Student: An arginine on a strand of the target, a DUF3225 domain-containing protein from Micromonosporaceae, touches both chains of this antibody Fv.

The target is: MEIDRADVVAEVTTAFAGYEQALVDGDAERICGYFWDSDRTVRFGLADHQYGLEEQRKWRAAQPPLPPGRRLVDPVITTFGLDLAVVTTRFGYVGTAATGRQTQTWVRLPVGWRIVTAHVSEPLPAAPEV

The starting design is: VH: EVQLVESGAEVKKPGSSVKVSCKASGYTFTDHEIHWVRQAPGQGLEWMGGINPRRGFTYYAQKFQGRVTITADESTSTAYMELSSLRSEDTAVYYCARFLGLGLDDEEVWGQGTTVTVSS VL: QSALTQPASVSGSLGQSVTISCTGTSSNLGGRNPASWYQQHPGKAPNLMIYETTRMSGVSNRFSGSKSGNTASLTISGLQAEDEADYYCSSYLVLNREVFGGGTKLTVL

Structure prediction before any mutation:
């Protein structure tokens, strides 16, 4: 199994860029189009979770747009063979201190690269000082 | 205190390659990306690509895909841009830049520019 | 060809105001992609002046940026001789890519 084969990394990079643009645009249908269309697709968000793409479609349709100024910090794409990738990145918004982190597992399906699992988190606040 | 210092001017023949270096100082090299922007004489700015030095992850403008290679050497805090199959229209000043970060104190910094002249 | 469209030149008299426009598409400027403004004097590297509506450290409050629909604008008030330069808009795209406008030469009369 070849790790980080250059052409496979390039394919996943293109798919991930498409997904990130859909997020920035607030385009719920395009966002969901990057996910595996299955009841087994799982997404854990900051304050929410969806089991299956149908739950995600309903959730996305109700969401407000992201704040402006989204940037990725230290994106990493790792590919395993021809059909599996893990994409991790931190993300933030210019002018704010807070950053989040996201992890996505991508699989090459007959219809193209799709996210099969996604997770978004933020660091917890520090404990109050005494 | 944050500085990007580029290599010296180059004169090249058509069909050859050029490799420009960009040495970073005053910050942790792997914490920020280095991007390359060129400017032909009397023309505007044109983004070419960039690199995240932590893992060597690269971005390329479609126009330069296949002709440009961007690399980084963490041990020397230096990024490189190599442009192959040079043509006369590649005559330009080539800048490296560290774009603005998330914090407003993560200021944007540009190198002094490297003049590359392609002449037959 | 530039991804963002700017007028080739603008001019204004000392002490007056000028506005430089930058027009893109819904996908590269009119969406939620941040717009920025650079100043470039002859023989110098570009200098980031404004990110969205925020002025960079050391930039005079005579410079202001705005965006409406697919158009970003840079307004310079109280024109001074040192404001004579080339001005570029840019837009920050996903995966940390950037596109630039064609540039506008400002002449101070």
């Amino acid at each position: 199994m070849e790790i980080d084969r250059a052409d496979v990394v390039a394919e996943v990079t293109t798919a991930f860029a498409g997904y990130e643009q859909a997020l920035v645009d607030g385009d719920a249908e395009r966002i969901c189009g990057y996910f595996w269309d299955s009841d087994r697709t799982v997404r854990f968000g900051l304050a929410d979770h969806q089991y299956g793409l149908e739950e995600q479609r309903k959730w996305r349709a109700a969401q407000p747009p992201l704040p402006p100024g989204r940037r990725l910090v230290d994106p990493v794409i790792t590919t395993f063979g021809l059909d599996l990738a893990v994409v991790t990145t931190r993300f933030g918004y210019v002018g704010t201190a807070a950053t989040g982190r996201q992890t996505q597992t991508w699989v090459r399906l007959p219809v193209g690269w799709r996210i099969v699992t996604a997770h978004v988190s933020e660091p917890l606040p520090a404990a109050p000082e005494v | 205190e944050v500085q990007l210092v580029e290599s010296g001017a180059e004169v090249k023949k058509p069909g050859s390659s050029v490799k420009v270096s960009c040495k970073a100082s005053g910050y942790t090299f792997t914490d920020h990306e280095i991007h390359w922007v060129r400017q032909a004489p009397g023309q505007g700015l044109e983004w070419m690509g960039g690199i995240n030095p932590r893992r060597g992850f690269t971005y390329y403008a479609q126009k330069f895909q296949g002709r440009v290679t961007i690399t980084a050497d963490e041990s020397t805090s230096t990024a490189y841009m190599e442009l192959s199959s040079l043509r006369s229209e590649d005559t330009a000043v080539y800048y490296c830049a560290r774009f603005l970060g998330l914090g407003l104190d993560d200021e944007e910094v540009w190198g002094q520019g490297t003049t590359v002249t392609v002449s037959s | 060809q530039s991804a963002l469209t700017q007028p080739a030149s603008v001019s204004g008299s000392l002490g007056q105001s000028v506005t430089i426009s930058c027009t893109g598409t819904s996908s590269n400027l009119g969406g939620r992609n941040p717009a920025s403004w650079y100043q470039q004097h002859p023989g110098k590297a570009p200098n980031l002046m404004i990110y969205e509506t925020t002025r960079m450290s050391g930039v005079s409050n005579r410079f202001s940026g705005s965006k409406s629909g697919n158009t970003a604008s840079l307004t310079i008030s109280g024109l001074q001789a040192e404001d004579e330069a080339d001005y570029y808009c840019s837009s920050y795209l996903v995966l940390n890519r950037e596109v630039f406008g064609g540039g506008t030469k400002l002449t101070v009369l």

How should I read the trials?

Tutor: Every structure and outcome reflects a computed view of the interface, not a laboratory measurement. Numbering runs sequentially along each chain, with no antibody scheme, and your arginine is target Arg71.

Student: Tell me whether heavy-chain Phe57→Tyr affects binding.

Tutor: It isn't predicted to. Phenylalanine rests against target Pro75 and Ile77, while tyrosine keeps only Pro75. The added hydroxyl brings no evident benefit, so the starting design stays.

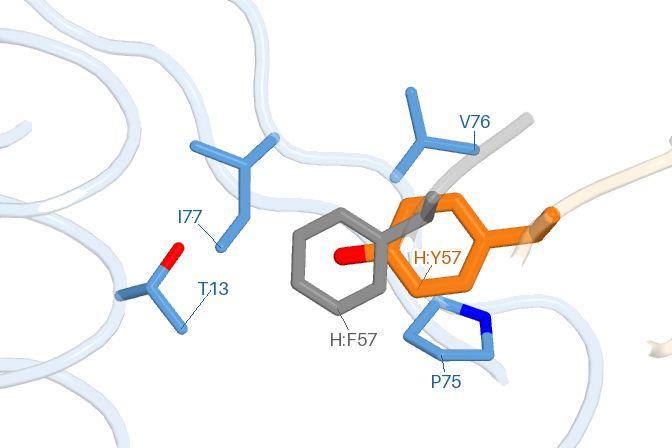
Heavy-chain Phe57→Tyr near target Pro75 and Ile77, with the old side chain gray, the new one orange and target residues blue. The close-ups each come from a single predicted structure, whose polar contacts are dashed; the discussion ignores those that don't recur across predictions.

Student: Should I expect heavy-chain Asn52→Ile with light-chain Val94→Ile to leave binding intact?

Tutor: Yes, intact, as modelled. Heavy-chain Ile52 lies against target Asp74 and Pro75, which asparagine only grazes. Light-chain Ile94 keeps target Ala17, Glu20 and Gln21 but loses Val24. Neither change is kept.

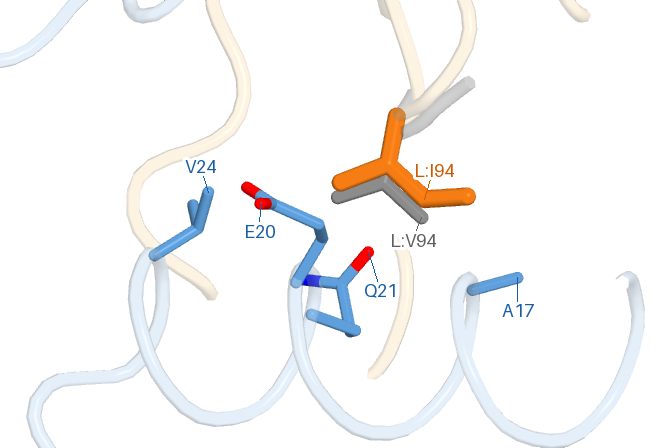
Light-chain Val94→Ile near target Ala17, Glu20, Gln21 and Val24.

Student: Does the variant with light-chain Tyr51→Gln and Tyr92→Trp gain or lose affinity?

Tutor: Neither; predicted affinity is conserved, and the pair is set aside. Glutamine largely gives up the contact that light-chain Tyr51, a framework residue, makes with target Val94. Tryptophan lies against target Arg71 like the tyrosine it replaces, plausibly because either ring suits arginine's flat, charged end.

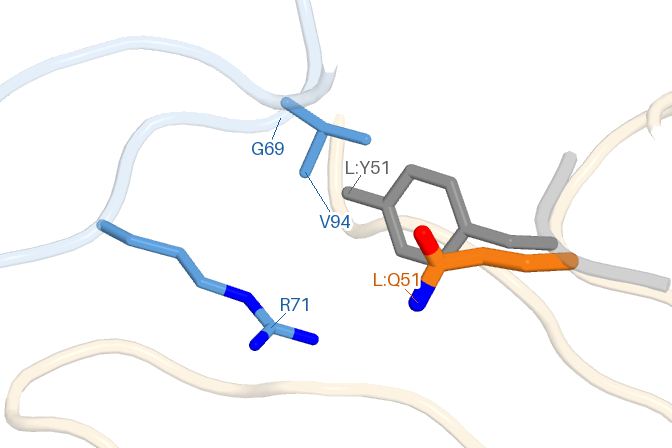
Light-chain Tyr51→Gln near target Gly69, Arg71 and Val94.

Student: With heavy-chain Leu102→Phe and light-chain Val94→Thr, does the binder become less sticky?

Tutor: Yes, far less sticky in the prediction, so both are dropped. Heavy-chain Leu102 normally nestles against target Arg71 and Gly92 through Val94, and light-chain Val94 meets the target helix. The variant has no reliable bound arrangement, so this trial cannot separate the two changes.

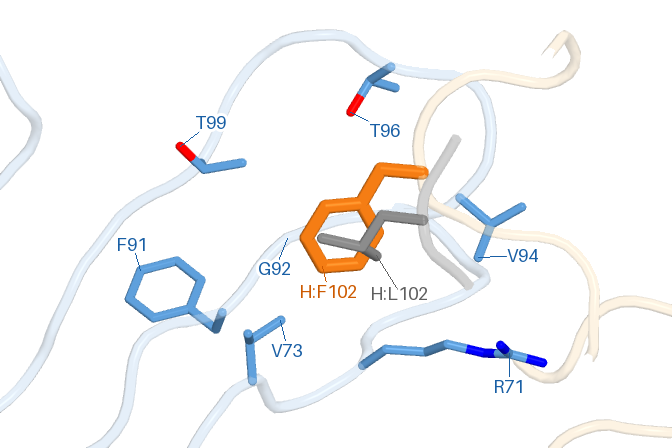
Heavy-chain Leu102→Phe near target Arg71, Val73, Gly92 and Val94.

Student: Comment on whether light-chain Tyr51→Ile favours or disfavours binding.

Tutor: It strongly disfavours predicted binding and is discarded. Tyrosine leans on target Val94, whereas with isoleucine the antibody cannot be placed with confidence. Glutamine is tolerated here alongside light-chain Trp92, so the trouble may be isoleucine's branching near the backbone more than the missing ring.

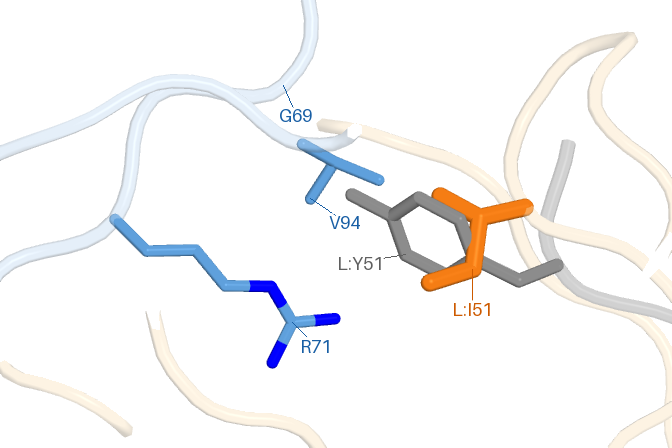
Light-chain Tyr51→Ile near target Gly69, Arg71 and Val94.

Student: With heavy-chain Gly101→Gln, is binding tightened or loosened?

Tutor: Seemingly neither, as computed. Glycine only brushes target Arg71 and Val94, and glutamine only brushes target Val73. There appears to be room for a side chain but little for it to grip, and glycine stays.

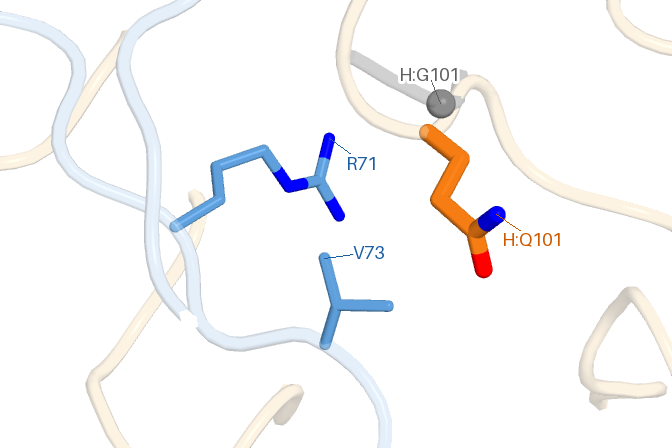
Heavy-chain Gly101→Gln near target Arg71 and Val73.

Student: Tell me whether heavy-chain Arg54→Lys with heavy-chain Leu102→Phe affects binding.

Tutor: It doesn't appear to in the prediction, and neither is adopted. Lysine loses arginine's salt bridge to target Asp74. Phenylalanine keeps leucine's contacts, including the backbone hydrogen bond to target Gly95, and adds target Val73. Since the ring fits here, suspicion for the earlier loss falls on light-chain Thr94, or on that particular pairing.

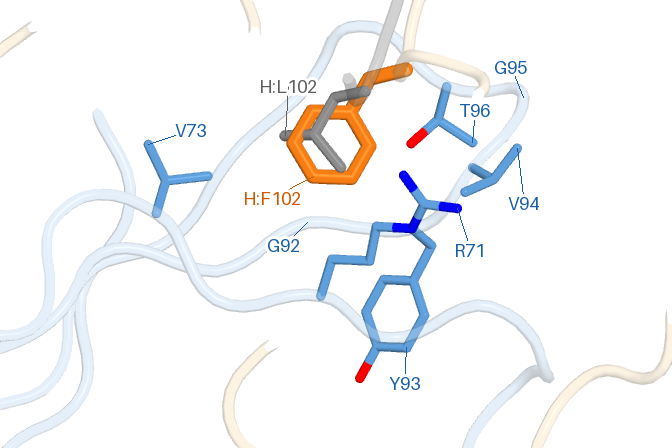
Heavy-chain Leu102→Phe near target Arg71, Val73, Tyr93 and Gly95.

Student: Should I expect heavy-chain Thr30→Arg to leave binding intact, or alter it?

Tutor: Expect it to stay intact. Neither side chain makes lasting contact with the target, so the starting design remains the best design so far.

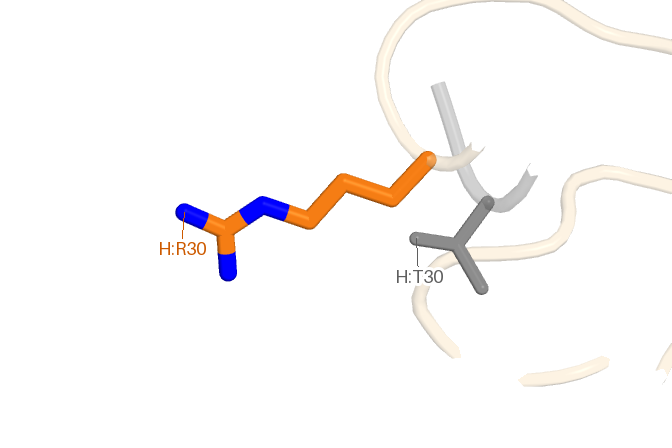
Heavy-chain Thr30→Arg, with no target residue close enough to draw.

Student: Explain whether heavy-chain Arg55→Thr with light-chain Gly31→Lys gains or loses affinity.

Tutor: It gains predicted affinity and becomes the best design so far. Threonine touches target Val76 just as arginine does, and light-chain position 31 has no stable contact before or after. The contacts don't explain the gain, and neither change can take sole credit.

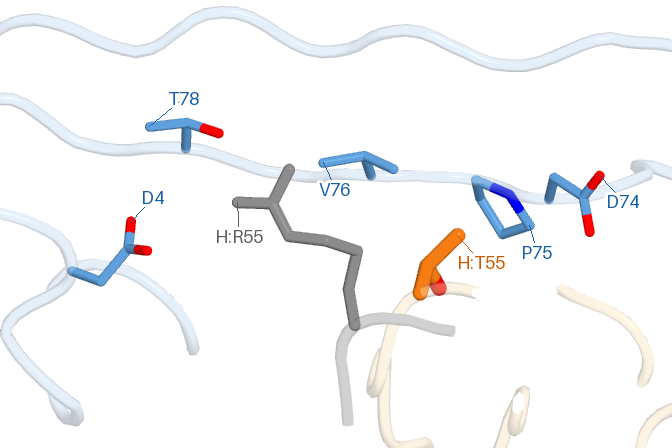
Heavy-chain Arg55→Thr near target Asp74, Pro75 and Val76.

Student: With light-chain Arg32→Ile, does that design become less sticky?

Tutor: No, it is modelled as equally sticky, and arginine stays. Arginine hydrogen-bonds to the backbone of target Val24 and Leu66 and touches Val24 and Pro65. Isoleucine merely rests on Val24, which suggests those hydrogen bonds are dispensable.

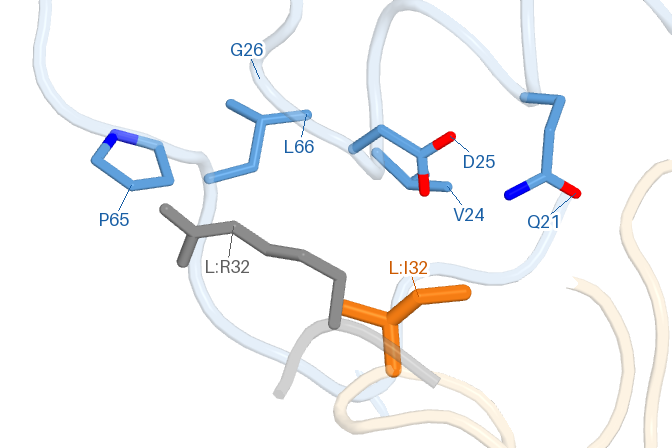
Light-chain Arg32→Ile near target Val24, Pro65 and Leu66.

Student: Do light-chain Arg32→Lys and Glu98→Tyr together favour or disfavour binding?

Tutor: They favour predicted binding, and both are carried forward. Lysine keeps the contact with target Val24 and the bond to the Leu66 backbone, though not Pro65. Tyrosine hydrogen-bonds to target Arg71, where glutamate has no consistent partner. That new bond may help, but no variant isolates it.

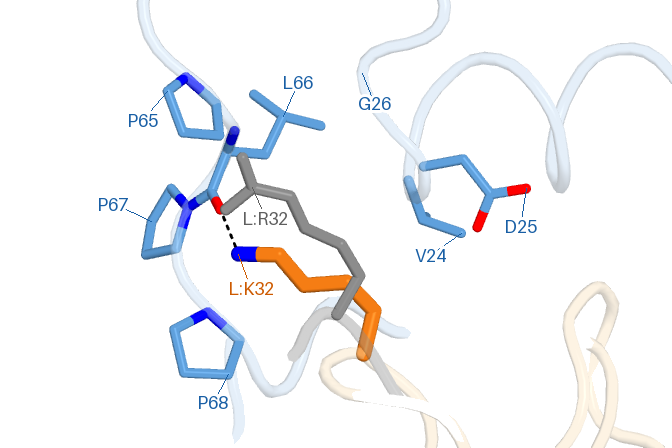
Light-chain Arg32→Lys near target Val24, Pro65 and Leu66.

Student: With heavy-chain Asn52→Ser, is binding tightened or loosened?

Tutor: Tightened, by the look of the prediction, making this the best design so far. Both residues hydrogen-bond to target Asp74. With serine, heavy-chain Arg54 also presses against Asp74, and heavy-chain Thr55 bonds to the backbone of target Pro75. The smaller side chain may let the loop settle closer, although a few contacts elsewhere lapse and Arg54 nears the like charge of target Arg90.

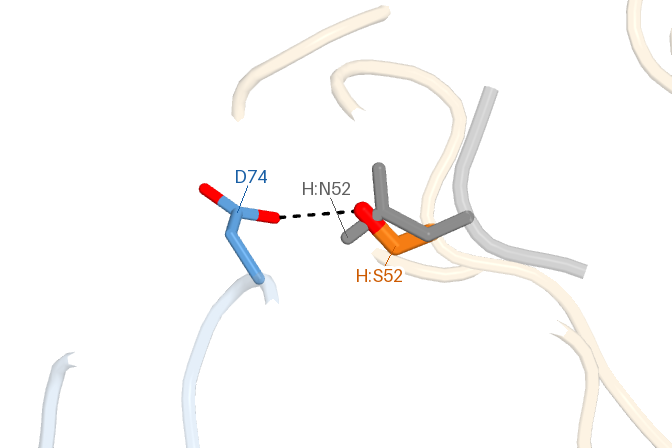
Heavy-chain Asn52→Ser beside target Asp74.

Student: Tell me whether heavy-chain Ser52→Arg with light-chain Lys32→Trp affects binding.

Tutor: It seems to: predicted binding weakens sharply, and both are rejected. Arginine replaces serine's hydrogen bond with a salt bridge to target Asp74, but heavy-chain Arg54 no longer lies snugly against that residue. Tryptophan touches target Val24, as lysine does. Extra bulk at either position could be responsible.

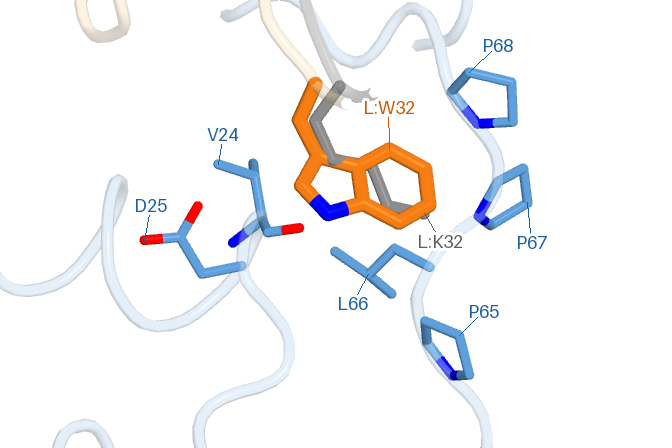
Light-chain Lys32→Trp near target Val24, Pro65 and Leu66.

Student: Should I expect heavy-chain Phe57→Val to leave binding intact, or alter it?

Tutor: Expect it to be much worse, so phenylalanine stays. The ring spans target Pro75 and Ile77, whereas valine scarcely reaches Pro75, and heavy-chain Thr55 loses its bond to that residue's backbone. With tyrosine tolerated earlier, this patch seems to need the reach of a ring.

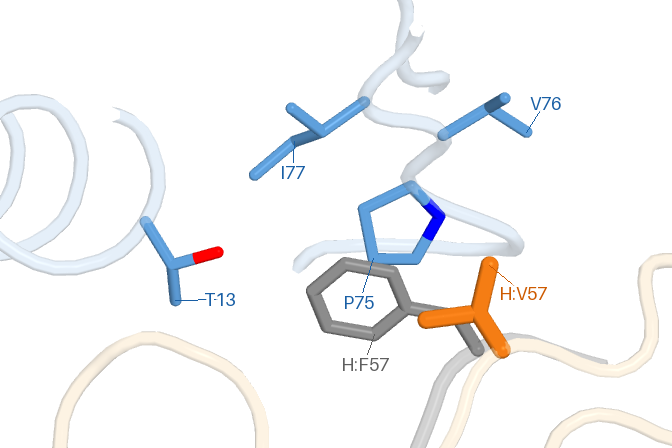
Heavy-chain Phe57→Val near target Pro75, Val76 and Ile77.

Student: Does heavy-chain Arg54→Phe with light-chain Tyr92→Lys gain or lose affinity against the best design so far?

Tutor: It loses a great deal of predicted affinity and is not kept. Phenylalanine still touches target Asp74 but cannot form the salt bridge. Lysine sets a positive charge against target Arg71 in place of a ring. An earlier variant loses that bridge without harm, so repulsion is a plausible cause, though it isn't isolated.

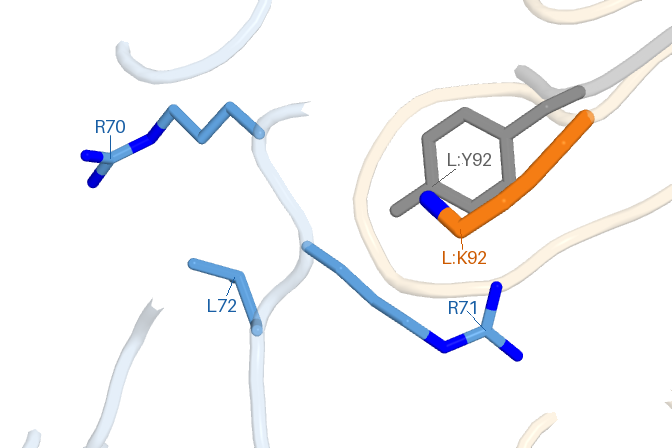
Light-chain Tyr92→Lys near target Arg70, Arg71 and Leu72.

Student: With heavy-chain Thr55→His and Leu102→Gln, does the binder become less sticky?

Tutor: Yes, much less sticky as modelled, so neither stays. Histidine keeps target Val76 but loses Asp74 and the bond to the Pro75 backbone. Glutamine keeps target Gly92 and Gly95 and bonds to the Thr96 backbone, yet lets go of Arg71 and Tyr93. Either set of losses could matter.

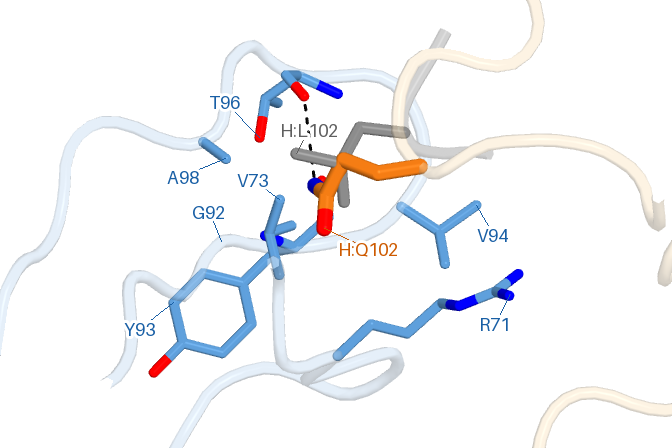
Heavy-chain Leu102→Gln near target Arg71, Gly92, Tyr93 and Thr96.

Student: Comment on whether heavy-chain Leu102→Ser with light-chain Asn96→Thr favours binding.

Tutor: It heavily disfavours computed binding, and both are dropped. Serine, like glutamine, gains a backbone bond to target Thr96 while losing Arg71 and Tyr93. Threonine loses asparagine's hydrogen bond to the backbone of target Leu72. Polar residues may be poor substitutes for this leucine, but each comes with a second change.

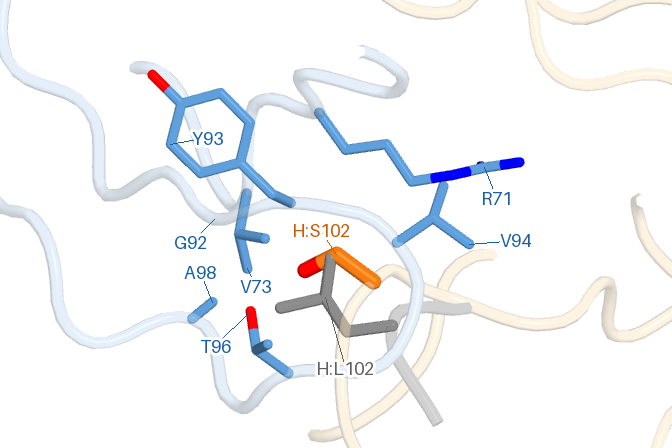
Heavy-chain Leu102→Ser near target Arg71, Gly92, Tyr93 and Thr96.

Student: Which design is best overall?

Tutor: The one with heavy-chain Asn52→Ser and Arg55→Thr and light-chain Gly31→Lys, Arg32→Lys and Glu98→Tyr. It is predicted to bind far better than the start, with a confidently modelled interface.

Its sequence is: VH: EVQLVESGAEVKKPGSSVKVSCKASGYTFTDHEIHWVRQAPGQGLEWMGGISPRTGFTYYAQKFQGRVTITADESTSTAYMELSSLRSEDTAVYYCARFLGLGLDDEEVWGQGTTVTVSS VL: QSALTQPASVSGSLGQSVTISCTGTSSNLGKKNPASWYQQHPGKAPNLMIYETTRMSGVSNRFSGSKSGNTASLTISGLQAEDEADYYCSSYLVLNRYVFGGGTKLTVL

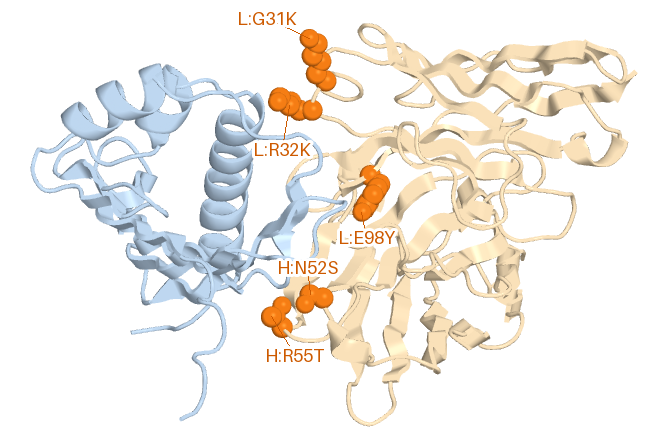
The whole final complex, with the target pale blue, the binder pale orange and side chains that differ from the start as orange spheres.

Student: What does this target want from a binder?

Tutor: Along target Asp74 to Ile77, the predictions favour a close-fitting heavy-chain loop: a small hydrogen-bonding Ser52, Arg54 paired with the aspartate, Thr55 reaching the target backbone, and an aromatic ring at position 57. The serine and the ring have the clearest support, from single changes.

Around target Arg71, they favour a large hydrophobic residue at heavy-chain 102 and an aromatic one at light-chain 92, with light-chain Asn96 bonding to the neighbouring target backbone. Nonpolar light-chain Val94 and Leu95 cover the target helix, and light-chain Tyr51 meets target Val94. Light-chain Tyr98 is retained, though its bond to Arg71 is not among the final contacts.

They argue against valine at heavy-chain 57 and isoleucine at light-chain 51. Less certainly, because the changes come in pairs, they also argue against a positive charge at light-chain 92, polar residues at heavy-chain 102 or light-chain 94, and bulky residues at heavy-chain 52 and light-chain 32 together.